Nanobody variants against a Kickxellomycotina glutaredoxin-like protein

Target, a glutaredoxin-like protein from Kickxellomycotina (possibly one domain of it): MSQKKLLLTIFTHAECQLCRNAKAKLAIVQEKVPFDIQEVDIKSPENKKWFDEYRYDVPVVHANEKFLLWHQVDIESTIKKLQDILKS

Starting binder, a 126-residue nanobody: EVQLVESGGGLVQPGGSLRLSCAASGRGFSRYDAAWYRQAPGKGRELVAGIEDDGVTFYADSVKGRFTISRDNAKNTLYLQMNSLRPEDTAVYYCAAVYPYSIDDEDDENVGKRYWGQGTLVTVSS

Predicted structure:
Amino acid sequence: MSQKKLLLTIFTHAECQLCRNAKAKLAIVQEKVPFDIQEVDIKSPENKKWFDEYRYDVPVVHANEKFLLWHQVDIESTIKKLQDILKS
Amino acid sequence: EVQLVESGGGLVQPGGSLRLSCAASGRGFSRYDAAWYRQAPGKGRELVAGIEDDGVTFYADSVKGRFTISRDNAKNTLYLQMNSLRPEDTAVYYCAAVYPYSIDDEDDENVGKRYWGQGTLVTVSS
């Protein structure tokens, strides 16, 4: 059964300007596509797995716990990708 | 999976140009998001430019206007055109790829896996 709810997870750290830019873009995308968002600070001690995985790649965004995109959020492209996921 | 091999590095003077190539082998490179990273001696690896499977591109601020990422899906090759090179561009440049999630491939075990090339050295020096 298709799930109609989206949860996005953005992987970040405090000194990441690209991550701040991506969050701002996701807020704009959220005006067009319904989703919840959570943030994971990869530099927090409990997130060592994600630091080892993504320390050179942030921002990284997962949709429903699967890799969606990295480095930036392109508003138009991201809206299309998320809309496709919701329609399944 | 995909294997990545970079080429085109070398020694160049400030203000010069180089074109890096990344030959991809394996299945379905056109479905991957791809990127160039670089690592200067004694520093961490950093993103230079990226290109998504739908053609959307991204550039680090330090290279905007000077570098152009592109790819030729028919040849399974990623490119980085580097113009107006500066000494601070000296680094080993790495090609990277990741298979993004889509509804058509949601059970593919490769979703989210990172693939890296061996690197190619670019030295910008007078």

The site centred on the target strand from K66 to W70, which presented the aromatic side chains of F67 and W70. Around it lay the target's loop residues Y56, D57, H71, Q72 and D74 and a helix carrying S77, K81 and I85. The nanobody set CDR3 against the strand, CDR2 against the stretch from H71 to K81, and its framework against Y56, D57 and H71. Numbering is sequential along each chain and follows no antibody scheme. All structures and binding effects were computed, and none was measured.

The first mutant, I103L in CDR3, was predicted to impair binding. Isoleucine had rested against the target's C-terminal S88, whereas the leucine mutant could not be placed reliably. The two side chains are similarly hydrophobic, so shape probably mattered here.

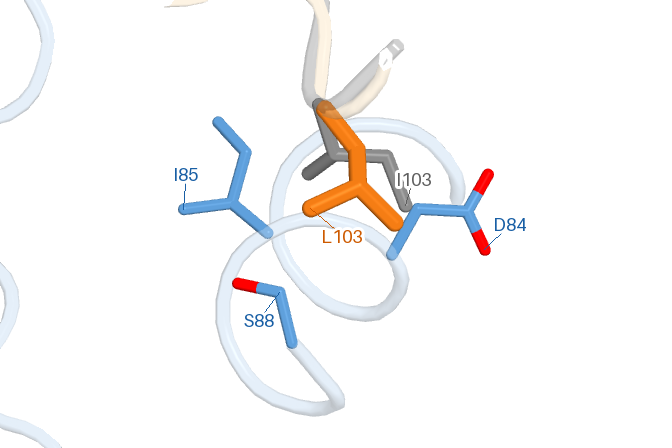
Binder substitution I103L beside target D84, I85 and S88, with the old side chain gray, the new one orange and target residues blue. In every panel, a dashed line is a polar contact in that particular model; the discussion ignores those that don't recur across predictions.

Y99F, also in CDR3, was about level with the starting design by the score. Either ring only grazed target F67, and the hydroxyl appeared dispensable.

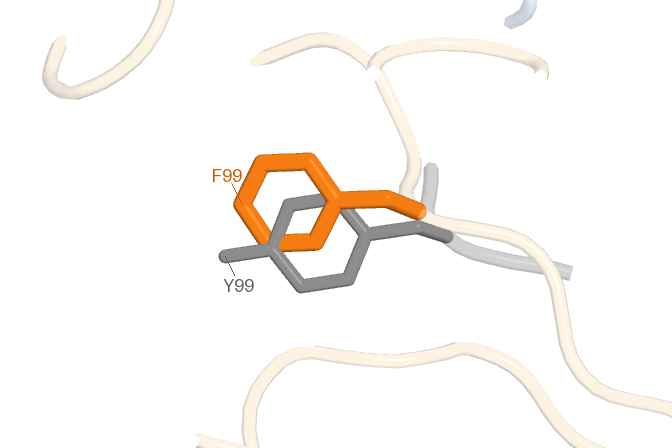
Binder substitution Y99F, with no target residue near enough to be drawn.

P100L made the nanobody far less likely to bind, by the model. This CDR3 proline had lain against target F67, and with leucine the binding arrangement became uncertain. Proline restricts the backbone and offers a compact surface to an aromatic ring, and either property may have been missed.

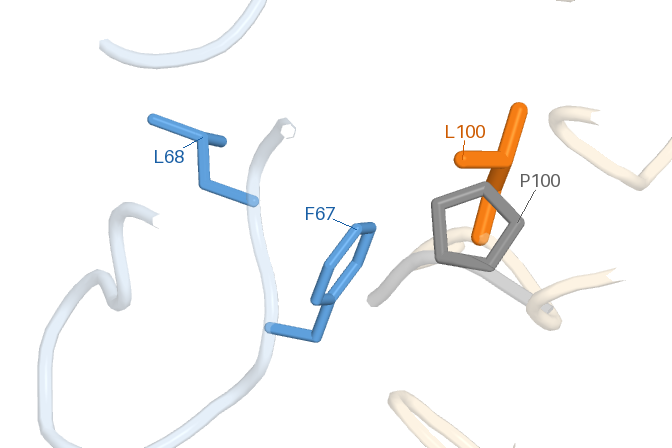
P100L shown with target F67 and L68.

V56I in CDR2 left predicted binding about the same. Both side chains leaned on target D74, and the extra carbon found no new partner.

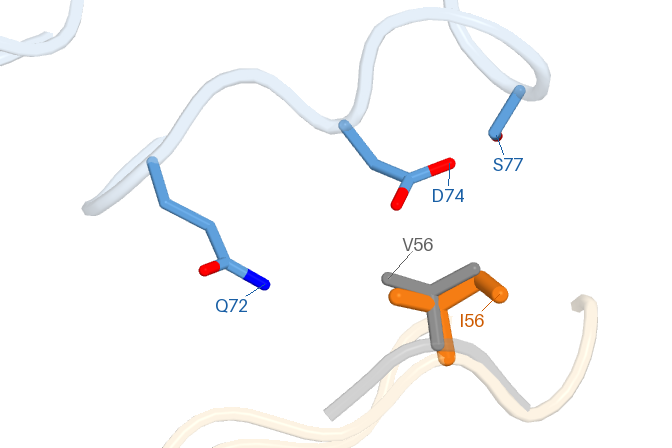
V56I shown with target Q72, D74 and S77.

E52M, another CDR2 substitution, made no clear difference to the score. The glutamate's salt bridge to target K81 gave way to a faint methionine contact with target L69. Binder T57 lost its backbone hydrogen bond to target Q72, and binder F58 left target L18. Binder D53, however, took over the pairing with K81, which may have compensated.

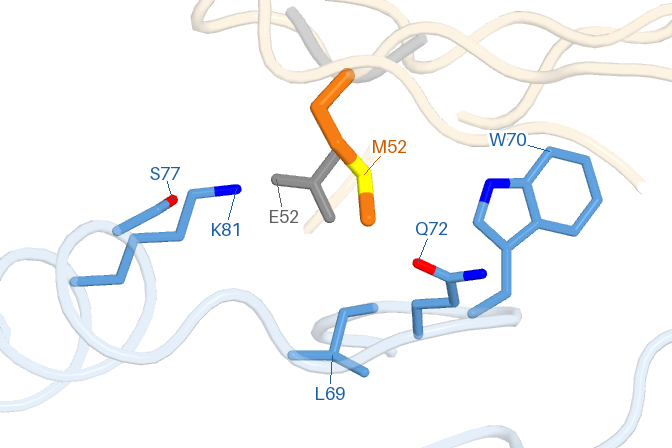
E52M among target L69, W70, Q72, S77 and K81.

V111L in CDR3 was predicted to be roughly neutral. Leucine settled against target F67, which valine had scarcely reached. Binder Y37 gained a hydrogen bond to the backbone of target Y56, and binder Y101 exchanged target K66 for L68 and K81, but CDR2 lost its polar links to target S77 and K81. These changes seemed to cancel, and the start remained the best design so far.

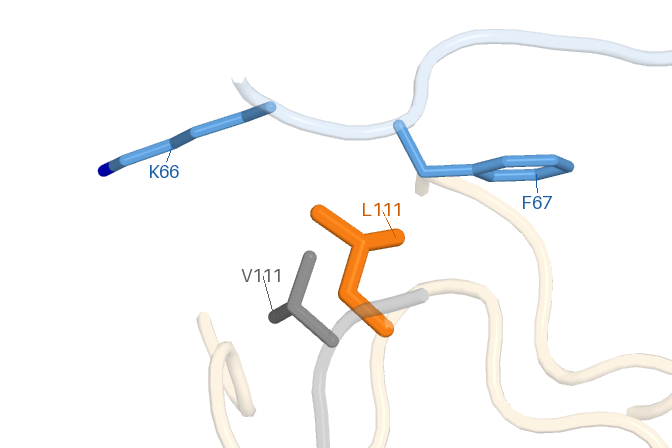
V111L beside target K66 and F67.

I103P was predicted to improve binding greatly. Where isoleucine had met only target S88, proline nestled against D84 and I85 as well, at the end of the helix. Given the leucine result, the gain plausibly came from a compact ring that fitted this surface and stiffened CDR3. I103P was carried forward.

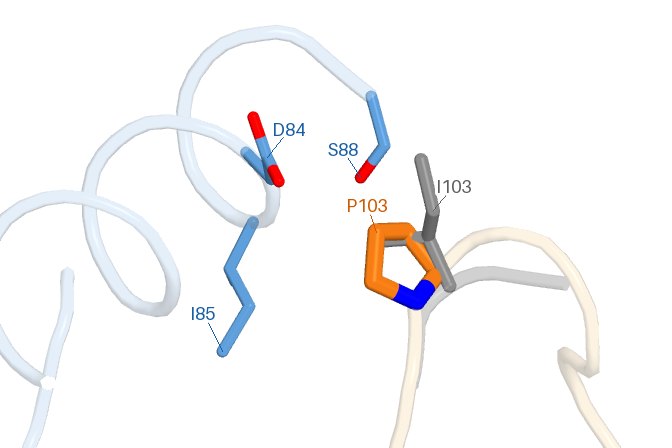
I103P beside target D84, I85 and S88.

On that background, V98S in CDR3 was inferior by the score. Serine still contacted target F67 and W70, but a small polar group was probably a poorer partner for two aromatic rings than valine's methyl groups. Binder D33 came against W70, while binder R114 lost a hydrogen bond to the backbone of target E53.

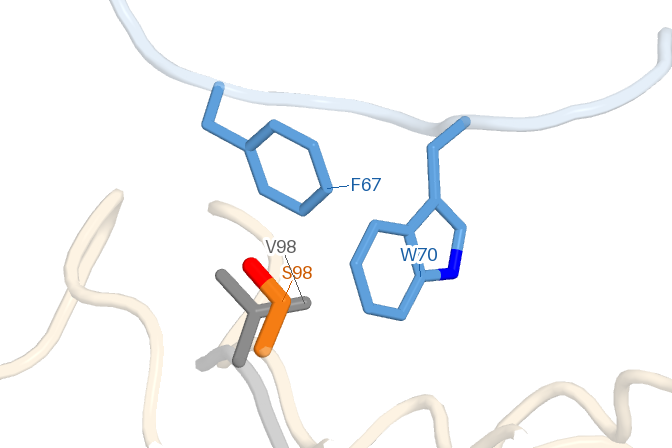
V98S shown with target F67 and W70.

A35Q in CDR1 was predicted to impair binding severely. Alanine had sat against target W70, and the glutamine mutant gave no dependable complex. There was probably too little room beside the indole for a long polar side chain.

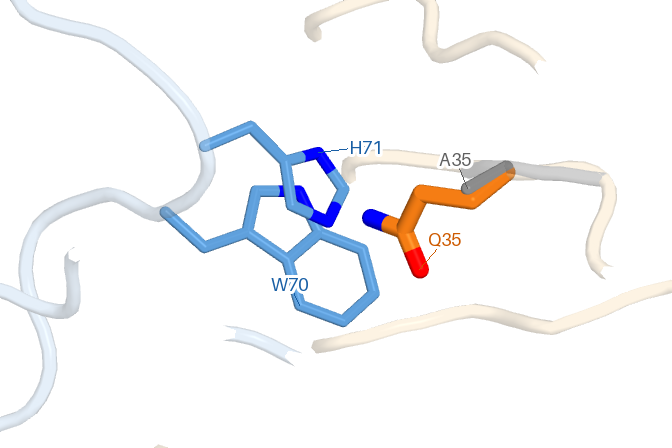
A35Q laid onto the earlier design's pose, with target W70 and H71.

The CDR1 mutant D33I was less likely to bind, by the model. Aspartate had only skimmed target L68 and W70, whereas isoleucine pressed against F67 and W70, and binder D53 gained a salt bridge to target K81. Meanwhile binder F58 lost target L18, and binder R114 lost target Y54. The added hydrophobic contact may have come at the expense of the fit elsewhere.

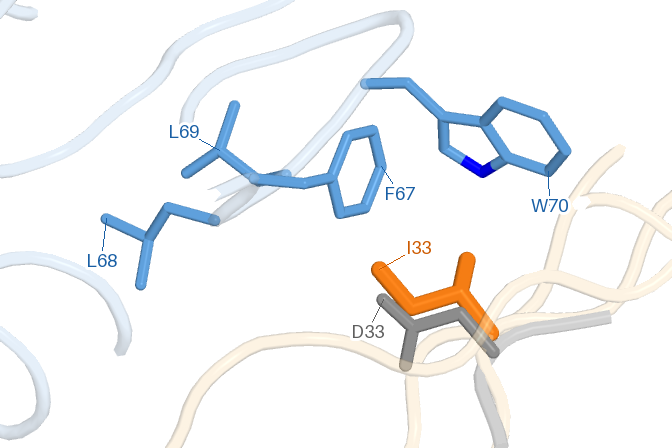
D33I alongside target F67, L68, L69 and W70.

P100V was far inferior to the best design so far by the score. Valine hardly reached target F67, on which proline had rested, and new contacts from binder D33 to target W70 and binder D53 to target K81 did not make up the difference. With both leucine and valine faring badly, the position appeared to need proline's particular geometry.

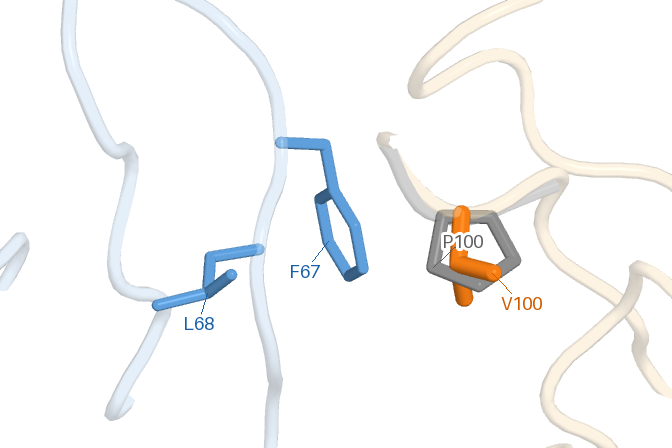
P100V shown with target F67 and L68.

G112I in CDR3 left the nanobody much less likely to bind, by the model. Glycine had just brushed target F67, and with isoleucine the nanobody's placement became unreliable. A branched side chain may have crowded the interface or prevented a backbone conformation open to glycine.

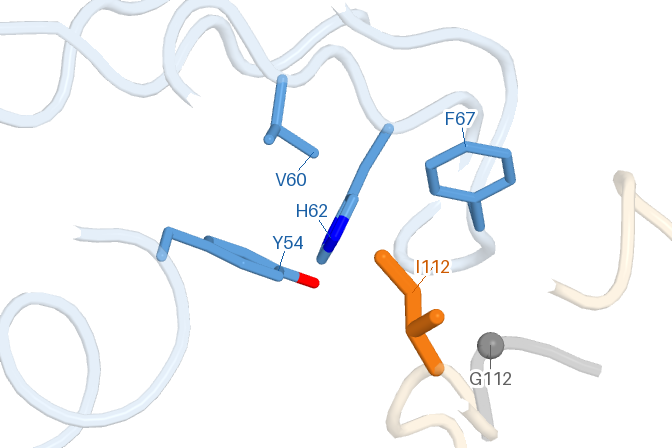
G112I near target Y54, V60, H62 and F67.

D54T in CDR2 was predicted to improve binding. The aspartate's hydrogen bond to target S77 disappeared, and threonine had no lasting partner, although framework Y37 gained contact with target H71. The local contacts did not explain the result; removing a charge from the acidic binder run of E52, D53 and D54 was one possible cause. D54T was kept alongside I103P.

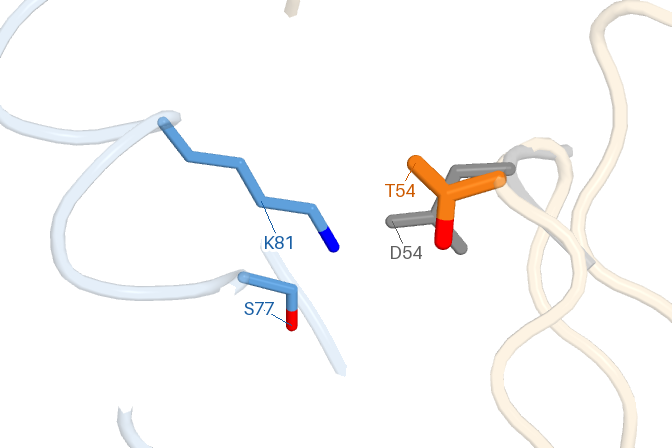
D54T beside target S77 and K81.

D108Q in CDR3 left the score essentially unchanged. Both the acid and the amide made only glancing contact with target K66, so the charge seemed to contribute little despite the nearby lysine.

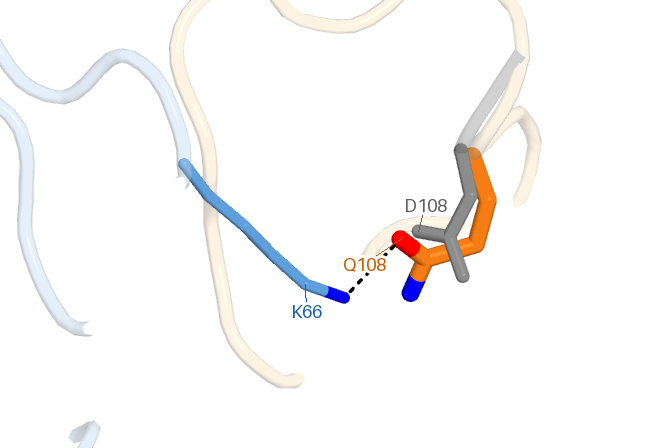
D108Q shown with target K66.

The CDR1 mutant A34Y was about as likely to bind as the best design so far, by the model. Alanine had no consistent target contact, and even tyrosine only grazed target W70. Unlike neighbouring position 35, this side chain probably pointed away from the interface.

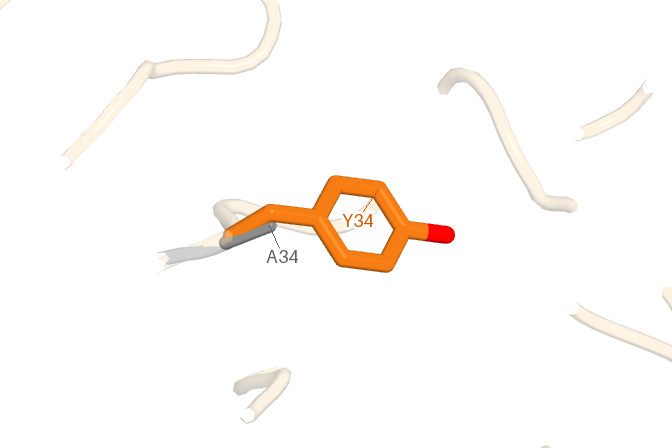
A34Y, with no target residue close enough to appear.

F58Y in CDR2 was superior by the score. Phenylalanine had lain against target L18 and Q72; tyrosine kept Q72, left L18, and both rested on and hydrogen-bonded to target H71. Binder Y37 gained a hydrogen bond to the backbone of target Y56, binder E52 gained one to target Q72, and binder D53 paired with target K81, while binder T57 lost its backbone bond to Q72. A ring bearing a hydroxyl seemed well suited to this polar loop. F58Y joined I103P and D54T.

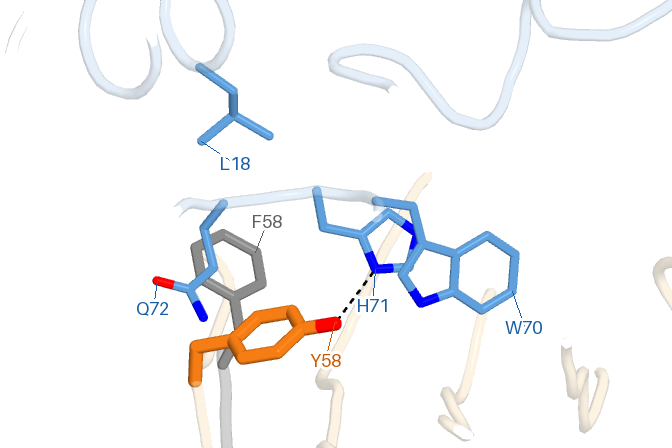
F58Y among target L18, W70, H71 and Q72.

The double mutant Y58A+R114Y was predicted to impair binding greatly. Alanine at 58 retained target Q72 but lost H71. In CDR3, arginine had formed salt bridges with target E53 and D57 and a hydrogen bond to the E53 backbone. Tyrosine kept the contacts with target Y54 and W70 and hydrogen-bonded to D57, but offered no charge. Binder D33 and A35 came against W70 and binder T57 regained its bond to Q72, while binder Y37 and E52 lost contacts with the target loops. Losing either the ring at 58 or the charge at 114 could have been costly, and this mutant did not separate them.

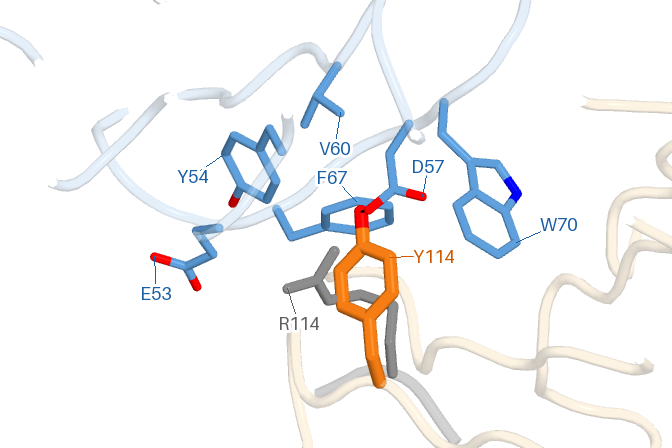
R114Y among target E53, Y54, D57, V60, F67 and W70.

Y99L+R114K, both in CDR3, made the nanobody more likely to bind, by the model. Leucine lightly touched target F67, where tyrosine by then had no persistent contact. Lysine preserved the salt bridge to target D57, the hydrogen bond to the E53 backbone and the contact with W70, but gave up the E53 salt bridge and Y54. Binder P100 gained contact with F67, and binder Y37 lost its bond to the backbone of target Y56. The smaller side chains may have let CDR3 seat better while retaining a positive charge. Neither substitution was tested alone, and both were carried forward.

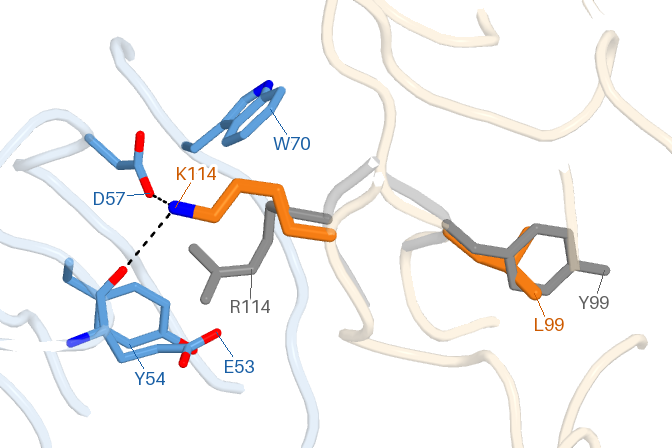
Y99L+R114K shown with target E53, Y54, D57 and W70.

Y58D was inferior to the best design so far by the score. Aspartate still met target Q72 but lost both the ring contact and the hydrogen bond to H71. Binder Y37 also lost its packing against H71, and binder E52 its hydrogen bonds to target Q72 and S77, although binder A35 regained target W70 and binder T57 its backbone bond to Q72. Polarity alone seemed insufficient here without tyrosine's reach and aromatic surface.

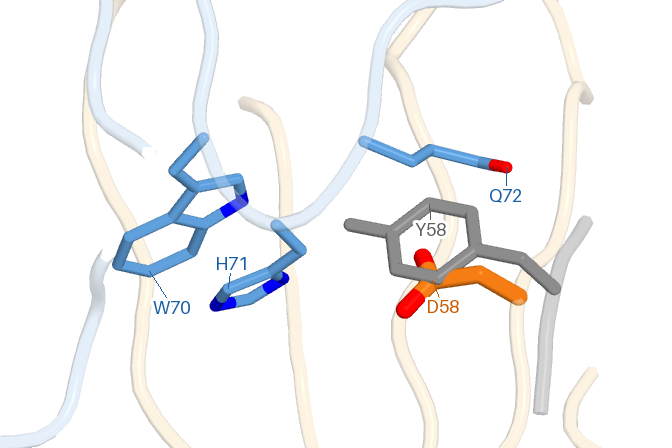
Y58D beside target W70, H71 and Q72.

The best design overall was D54T+F58Y+Y99L+I103P+R114K. It was far superior to the start by the score, and its interface was predicted with confidence.

Final binder: EVQLVESGGGLVQPGGSLRLSCAASGRGFSRYDAAWYRQAPGKGRELVAGIEDTGVTYYADSVKGRFTISRDNAKNTLYLQMNSLRPEDTAVYYCAAVLPYSPDDEDDENVGKKYWGQGTLVTVSS

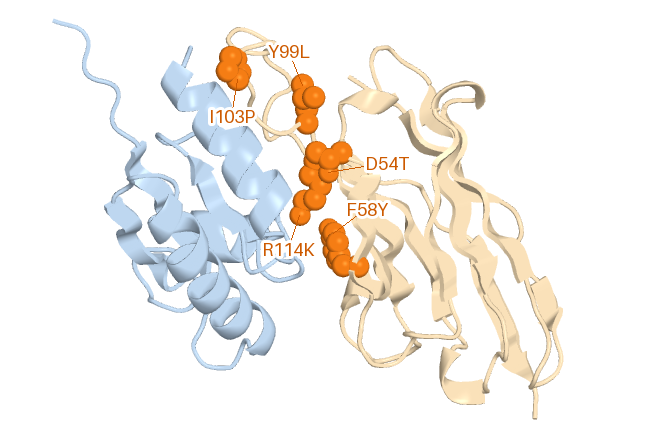
The whole final complex, with the target pale blue, the binder pale orange and the side chains that differ from the start as orange spheres.

Against this target, the predictions favored a CDR3 that laid compact nonpolar side chains on the strand and helix: binder V98 on target F67 and W70, P100 on F67, and P103 on D84, I85 and S88. Between the prolines, binder Y101 made a backbone hydrogen bond with target F67. The target's loops were best served by tyrosine at binder position 58, reaching H71 and Q72, and apparently by a positive side chain at 114 facing D57, although that position was only changed in double mutants. Framework Y37, R45 and L47, which were never varied, covered target Y56, D57 and H71. Binder E52 and D53 supplied acids for target K81, though E52 could be replaced by methionine without a clear cost, and neutral threonine was preferred to aspartate at 54.

The predictions disfavored replacing binder P100 with leucine or valine, putting leucine at 103, serine at 98 or aspartate at 58, and giving A35 or G112 a large side chain. Extra hydrophobic bulk at 34, 56 or 111 brought no predicted benefit, and at 33 it was a liability, so a close fit to the target's aromatic strand appeared to matter more than added nonpolar surface.